The target is a bacterial SUF system FeS cluster assembly SufBD core domain-containing protein.

Target sequence: MNLHIGSRYSRFESLSRLIGEGGRSDLLAVAVAKKQQEFDARTLQDHVSPHTASDLLYKNALDDRARTIFGGLIRVEPHAHFTDAYQKVRNLLLSDDAEANSMPGLEILADNVRCTHGATSGQLDEDELFYLRTRGIPVSVAQRLIVTGFLDEVIQRLNHPAIGDHVHRLIEEKSAA

Starting minibinder: SRAAALQAEARAVAREFLEELGPGAEARVLRPEESPTRFTRRGDDDYHVATIRFIGRDGRPFYFNIIV

Computed backbone of the complex, before any changes:
């Protein structure tokens, strides 16, 4: 898992090659970007052997004039039959000037392949903010709750409470900065 | 410093993981270049990376990177 909360400009390349039959690989990332930060994530999910699975879940929270770029390839090589590959990228835009660009790719050269890919971007829901405010929650706290809830899906995929608690703390520290 | 604080955080995470899983688990703070993720610096960016490798009882490695 990659937790991206620092740097002005950075490029990150994550490669997963599934060489053993019955192998599984999970690629997880959380990014919290503010000001003029730019994160460029490149991934390869390369299914070399049959009966392999990969699952990519990336979530980005973007404020101010921050930008993310995602370029991910799922490759299923010849004879890598019975591949199960999943790629999901979700972006939460906290400002009108934040930008998320996603370019998912597929190269399927085998049979009996299940492959799903998608990237979505959504703005902060003003109705959700209003609902929390009617419950007596200040606007700044309500926004942090929504961001934390959005990112929590990735953290829960770890299934490691000790790691999850540290990730939550680092996200809160970034949000307060 | 931020680098020292990040390394202390990485050691704390490693310790808590070992306490959670007990005997047969491993957690080690590594150099970032030992991760399957490549980090490319551009310009005068001031950021730090901590890398932790976890191995559960099933022997499968899990890499965790913190970039601040």
């Amino acid at each position: 898992m990659n937790l991206h909360i620092g740097s002005r400009y950075s490029r990150f390349e994550s490669l997963s090659r599934l060489i053993g039959e019955g192998g599984r690989s999970d690629l997880l990332a959380v990014a919290v970007a503010k000001k003029q930060q730019e994160f460029d994530a490149r991934t390869l999910q390369d299914h070399v052997s049959p009966h392999t699975a990969s699952d990519l879940l990336y979530k980005n929270a973007l404020d101010d004039r921050a930008r993310t770029i995602f370029g991910g390839l799922i490759r299923v090589e010849p004879h890598a039959h019975f591949t199960d590959a999943y790629q999901k990228v979700r972006n939460l835009l906290l400002s009108d000037d934040a930008e998320a660009n996603s370019m998912p790719g597929l190269e399927i050269l085998a049979d009996n392949v299940r492959c799903t890919h998608g990237a979505t971007s959504g703005q902060l829901d003003e109705d959700e903010l209003f609902y929390l405010r009617t419950r007596g929650i200040p606007v700044s706290v309500a926004q942090r709750l929504i961001v934390t809830g959005f990112l929590d899906e990735v953290i829960q995929r770890l299934n490691h409470p000790a790691i999850g608690d540290h990730v939550h703390r680092l996200i809160e520290e970034k949000s307060a900065a | 410093s931020r680098a020292a604080a990040l390394q202390a955080e990485a050691r704390a995470v490693a310790r808590e993981f070992l306490e959670e899983l007990g005997p047969g688990a491993e957690a080690r703070v590594l150099r970032p270049e030992e991760s399957p993720t490549r980090f490319t610096r551009r310009g005068d960016d001031d950021y730090h990376v901590a890398t932790i490798r976890f191995i559960g009882r099933d022997g499968r490695p899990f890499y965790f990177n913190i970039i601040v």

All structures and effects on binding described here come from computation rather than experiment.

## Design 1: E16D

Binder residue E16, in helix 1, lies against target H166 and forms a hydrogen bond with it. Shortening it to aspartate improves the modelled interface greatly, and this design becomes the current lead.

D16 keeps the hydrogen bond but gives up the packing, while binder E20 gains contact with target A162 and binder F62 with target I163. The shorter side chain may hold the histidine with less loss of flexibility and let its neighbours settle against the target helix.

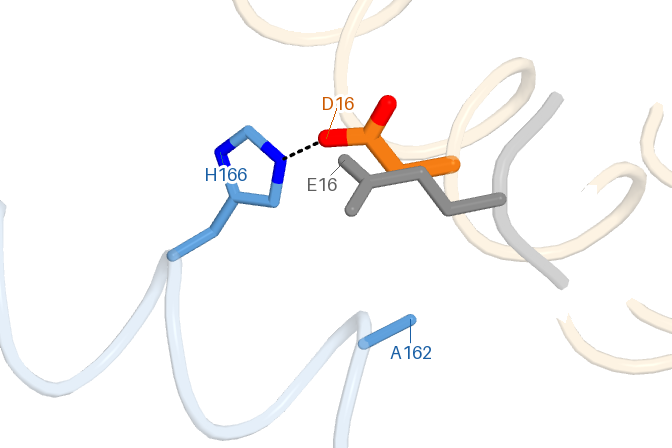
E16D near target A162 and H166, with the old side chain gray, the new one orange and target residues blue. These views use one predicted model apiece and draw its polar contacts as dashes; the discussion ignores those that don't recur across predictions.

## Design 2: T37F

In a binder loop, T37 hydrogen-bonds to target N2 and S14 and touches F12. With phenylalanine here, the modelled interface is essentially unchanged, and the current lead stays.

F37 still meets target F12 but cannot make the hydrogen bonds. Its larger nonpolar surface plausibly offsets their loss.

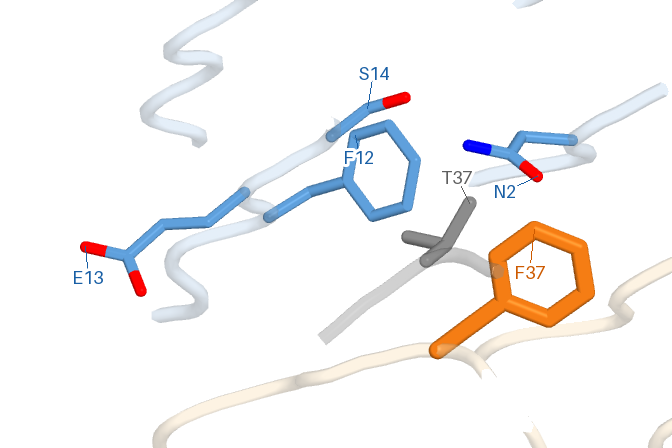
T37F beside target N2, F12, E13 and S14.

## Design 3: D16N and N65H

Binder D16 hydrogen-bonds to target H166. Binder N65, in strand 4, pairs its backbone with target M1 and L3 and also bonds to N2. When both are replaced, the modelled interface deteriorates sharply, and neither mutation is kept.

The binder can no longer be placed reliably, so its new contacts are unknown. Removing the charge near the target histidine or crowding the paired strands could each be responsible.

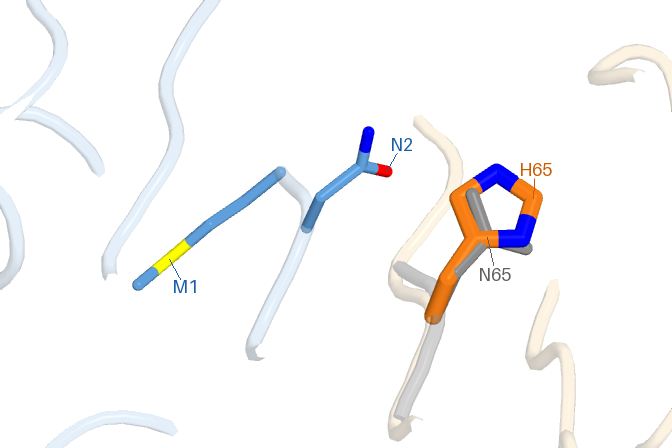
N65H with target M1 and N2.

## Design 4: F17M and I67F

On helix 1, binder F17 rests against target H160 and I163. On strand 4, binder I67 touches target H4 and makes backbone hydrogen bonds with L3, I5 and G6. The two mutations leave the modelled interface about level and are set aside.

M17 keeps its partners and adds target A162. F67 preserves the strand pairing and reaches target N2 and F12. Losses elsewhere, including the contact of binder V13 with target I163, may cancel these gains.

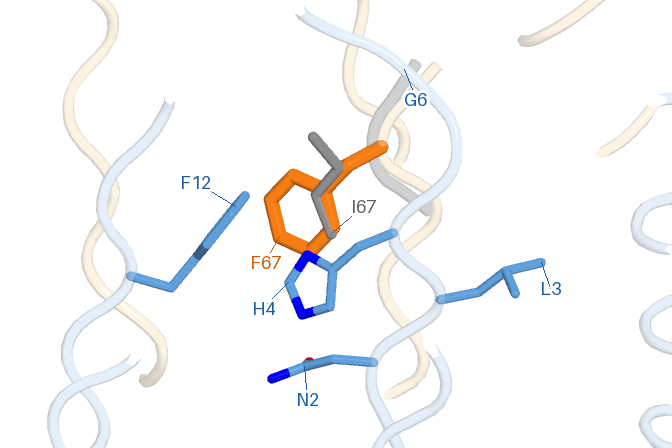
I67F among target N2, L3, H4, G6 and F12.

## Design 5: Y47L and G56D

Binder loop residue Y47 leans on target S7, whereas G56, in binder strand 3, has no consistent partner. The modelled interface improves with these mutations, and both enter the current lead.

L47 only grazes target S7 and S10, and D56 only grazes target H160. Such light contacts do not explain the gain, which cannot be assigned to either mutation alone.

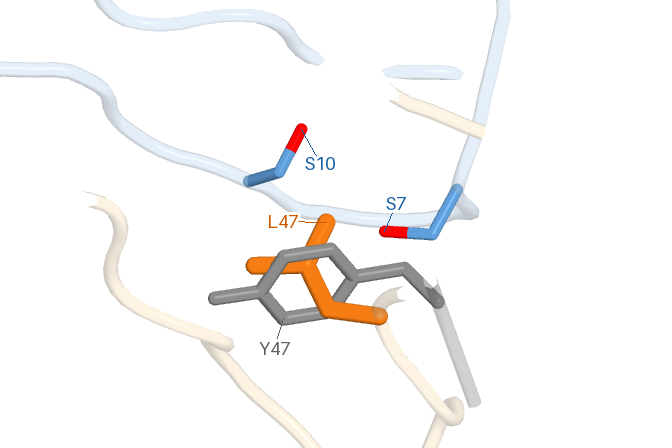
Y47L near target S7 and S10.

## Design 6: V13L and V68M

Binder V13, in helix 1, sits against target I163 and H166, and the binder's terminal V68 meets target I5. Enlarging both makes the modelled interface deteriorate, so the valines stay.

L13 and M68 touch the same residues as before, while binder F64 trades target L3 for L158. The extra bulk may shift nearby packing, although either mutation could be the cause.

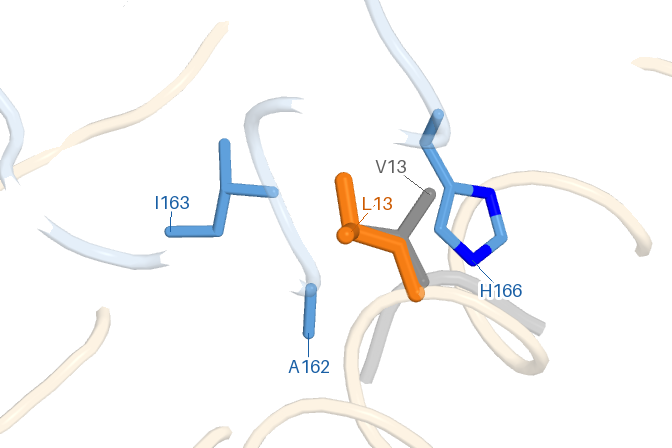
V13L facing target A162, I163 and H166.

## Design 7: R42Q and F64S

Binder loop residue R42 contacts target Y9 through packing and backbone hydrogen bonding, and forms a salt bridge with target D40. Binder F64, in strand 4, nestles among target M1, L3, I163 and V167. Here the modelled interface deteriorates severely, and the current lead is retained.

No dependable bound arrangement emerges. A small polar serine would probably leave the hydrophobic patch between the target's strand and helix uncovered, though the lost salt bridge might also matter.

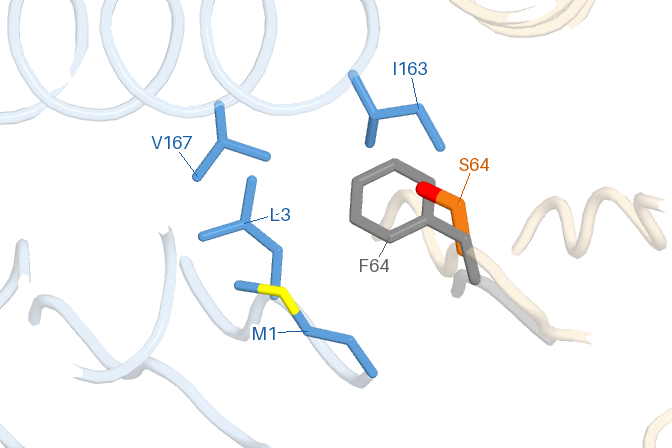
F64S laid onto the earlier design's pose, with target M1, L3, I163 and V167.

## Design 8: T40E

T40, in binder strand 2, pairs with target R11 through the backbone. Glutamate makes little difference to the modelled interface and is not adopted.

The backbone bond survives, as it needs no particular side chain. E40 lies close to the like-charged target E13, which may counter any attraction to target R11.

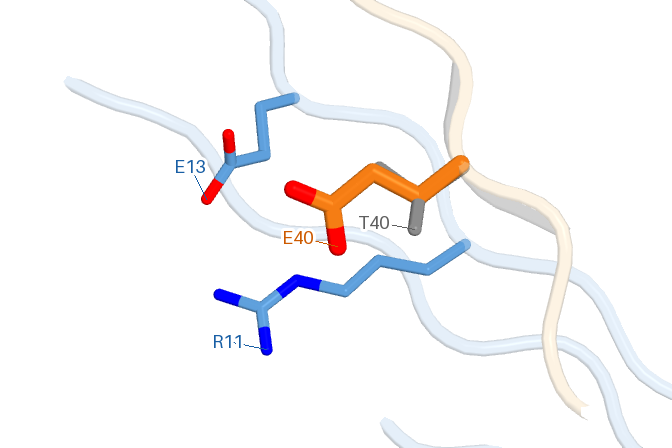
T40E alongside target R11 and E13.

## Design 9: T37F and R41G

Binder T37 now touches target F12 and hydrogen-bonds to S14, while binder loop residue R41 just brushes target Y9. Together the mutations improve the modelled interface, and the current lead takes both.

F37 lies against target F12, and G41 remains marginal. Nearby, binder R38, D45 and L47 gain packing with target E13, Y9 and S10, respectively, though binder I66 loosens from target L170. Since T37F alone is neutral in design 2, glycine may help the loop settle. The backgrounds differ, however, and R41G is not tested alone.

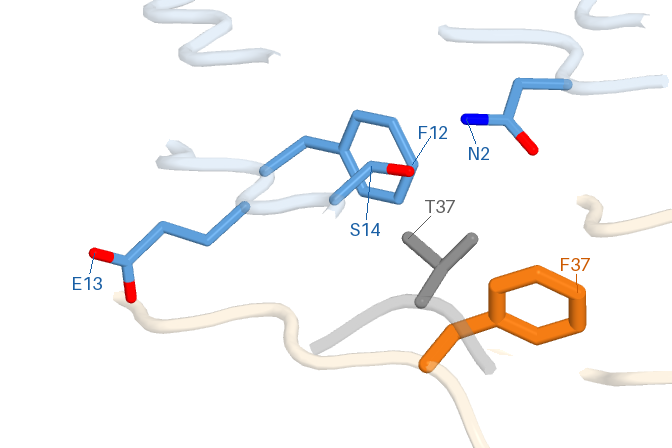
T37F with target N2, F12, E13 and S14.

## Design 10: A12L and V13L

In helix 1, binder A12 lightly touches target H166, and binder V13 contacts both I163 and H166. With leucine at both positions, the modelled interface deteriorates greatly, and the pair is dropped.

The leucines gain no partners, and the distant binder D45 loses its packing with target R8 and Y9. Both designs containing V13L fare poorly, suggesting limited room at position 13, but each carries a second mutation.

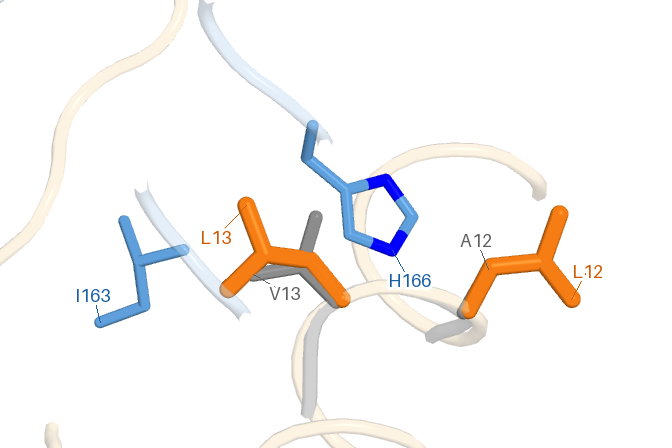
A12L and V13L opposite target I163 and H166.

## Design 11: E19A and R57K

Neither binder E19, in helix 1, nor binder R57, in a loop, makes lasting contact with the target. The modelled interface holds steady when they are mutated, and the current lead stands.

A19 and K57 also stay clear of the target, which probably explains why the substitutions matter so little.

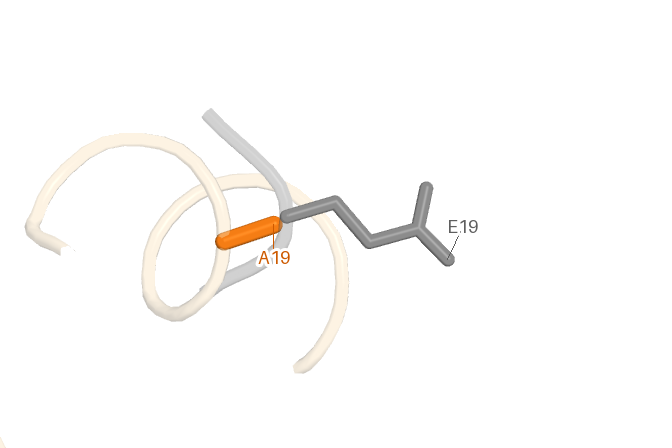
E19A, with no target residue near enough to be drawn.

## Design 12: F54Q and I66V

Binder F54, in strand 3, presses against target I163, while binder I66, in strand 4, skims target L3 and L170. A large deterioration of the modelled interface follows, and neither mutation is carried forward.

Q54 has only faint contact with target H160, and V66 with target L3. Helix 1 suffers too: binder E9 and D16 lose their hydrogen bonds to target H166, and binder V13 leaves target I163. The original hydrophobic pair may therefore help to position that helix, though their separate roles are unresolved.

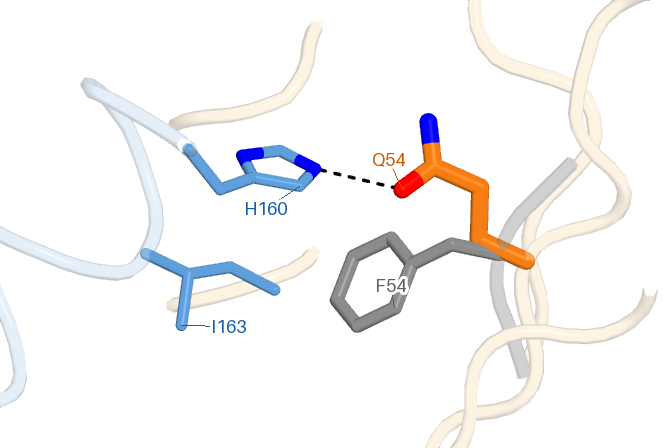
F54Q near target H160 and I163.

## Design 13: R42Q and F64L

In the current lead, binder R42 lies against target Y9 and forms a salt bridge with target E38. Binder F64 still covers target M1, L3, I163 and V167. The modelled interface neither improves nor deteriorates appreciably, so the current lead remains.

Q42 keeps target Y9 without the salt bridge, and L64 retains only target M1. Because R42Q is tolerated here, F64S is the likelier cause of the result in design 7. Position 64 seems to need hydrophobic bulk more than an aromatic ring.

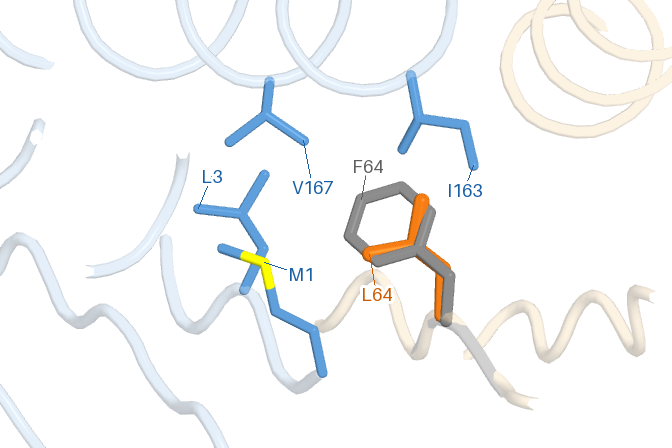
F64L with target M1, L3, I163 and V167.

## Design 14: F54P and I67R

Binder F54 contacts target I163. Binder I67 lies against target N2 and H4 and pairs its backbone with L3, I5 and G6. On substitution, the modelled interface deteriorates drastically, and both mutations are discarded.

The prediction gives no trustworthy placement of the binder. Proline lacks a backbone NH and may disrupt strand 3, while arginine brings charge to a site that accommodates isoleucine or phenylalanine. Either could account for the loss.

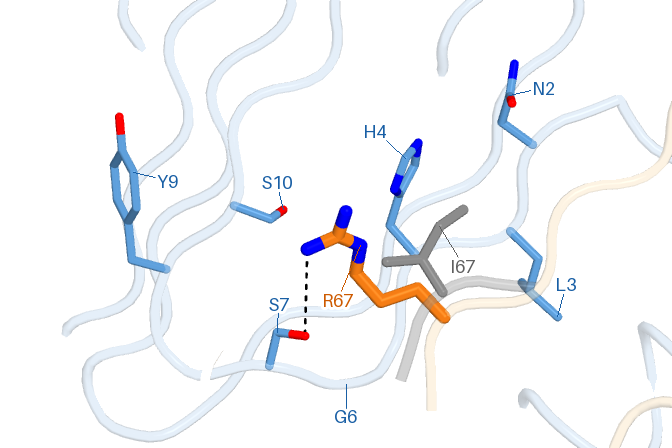
I67R among target N2, L3, H4, G6, S7, Y9 and S10.

## Design 15: E9D and F62Y

From helix 1, binder E9 hydrogen-bonds to target H166, forms a salt bridge with R169 and touches L170. Binder F62, in strand 4, meets target L158, H160 and I163. These conservative mutations cause the modelled interface to deteriorate and are not kept.

D9 retains only the salt bridge and sits near the like-charged target E173, while Y62 scarcely reaches target H160. Aspartate may be too short here, and the tyrosine hydroxyl may suit the largely nonpolar patch poorly. The two effects are not separated.

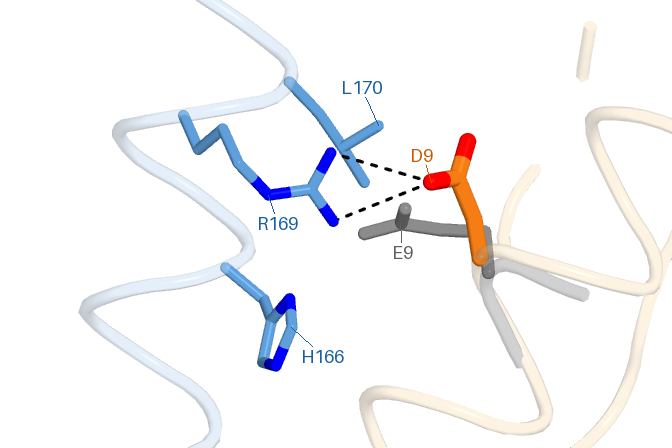
E9D beside target H166, R169 and L170.

## What the target asks of a binder

The best design overall is design 9, which carries E16D, T37F, R41G, Y47L and G56D. Its interface is confidently predicted and greatly improved over that of the starting minibinder.

Final sequence: SRAAALQAEARAVARDFLEELGPGAEARVLRPEESPFRFTGRGDDDLHVATIRFIDRDGRPFYFNIIV

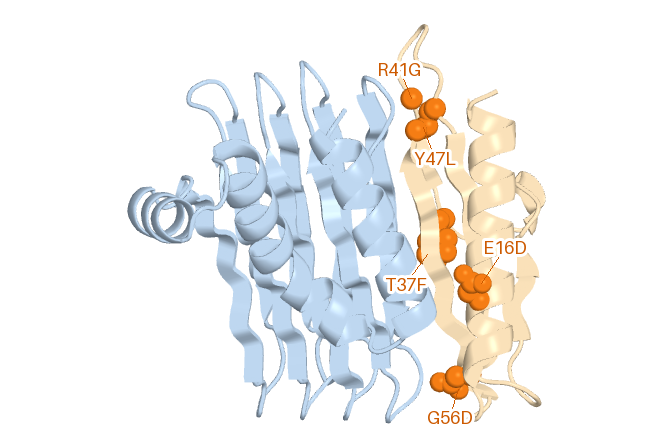
The final complex, with the target pale blue, the binder pale orange and side chains that differ from the start as orange spheres.

The predictions favor a binder that pairs backbones with the target, using positions 63, 65 and 67 along the target's N-terminal segment and positions 38 and 40 along target E13 and R11. They also favor hydrophobic cover around target I163: phenylalanine at binder positions 54 and 62, phenylalanine or leucine at 64, phenylalanine or methionine at 17, and probably a compact valine at 13.

Near target H166, the preferred acids differ in length, with aspartate at binder position 16 and, less certainly, glutamate at 9, which also reaches target R169. Binder L47 with D56, and F37 with G41, are favored as pairs.

The predictions argue against serine at binder position 64, glutamine or proline at 54, arginine at 67, added bulk at 12 and 13, and D16N combined with N65H. Each of these warnings rests on designs with paired mutations.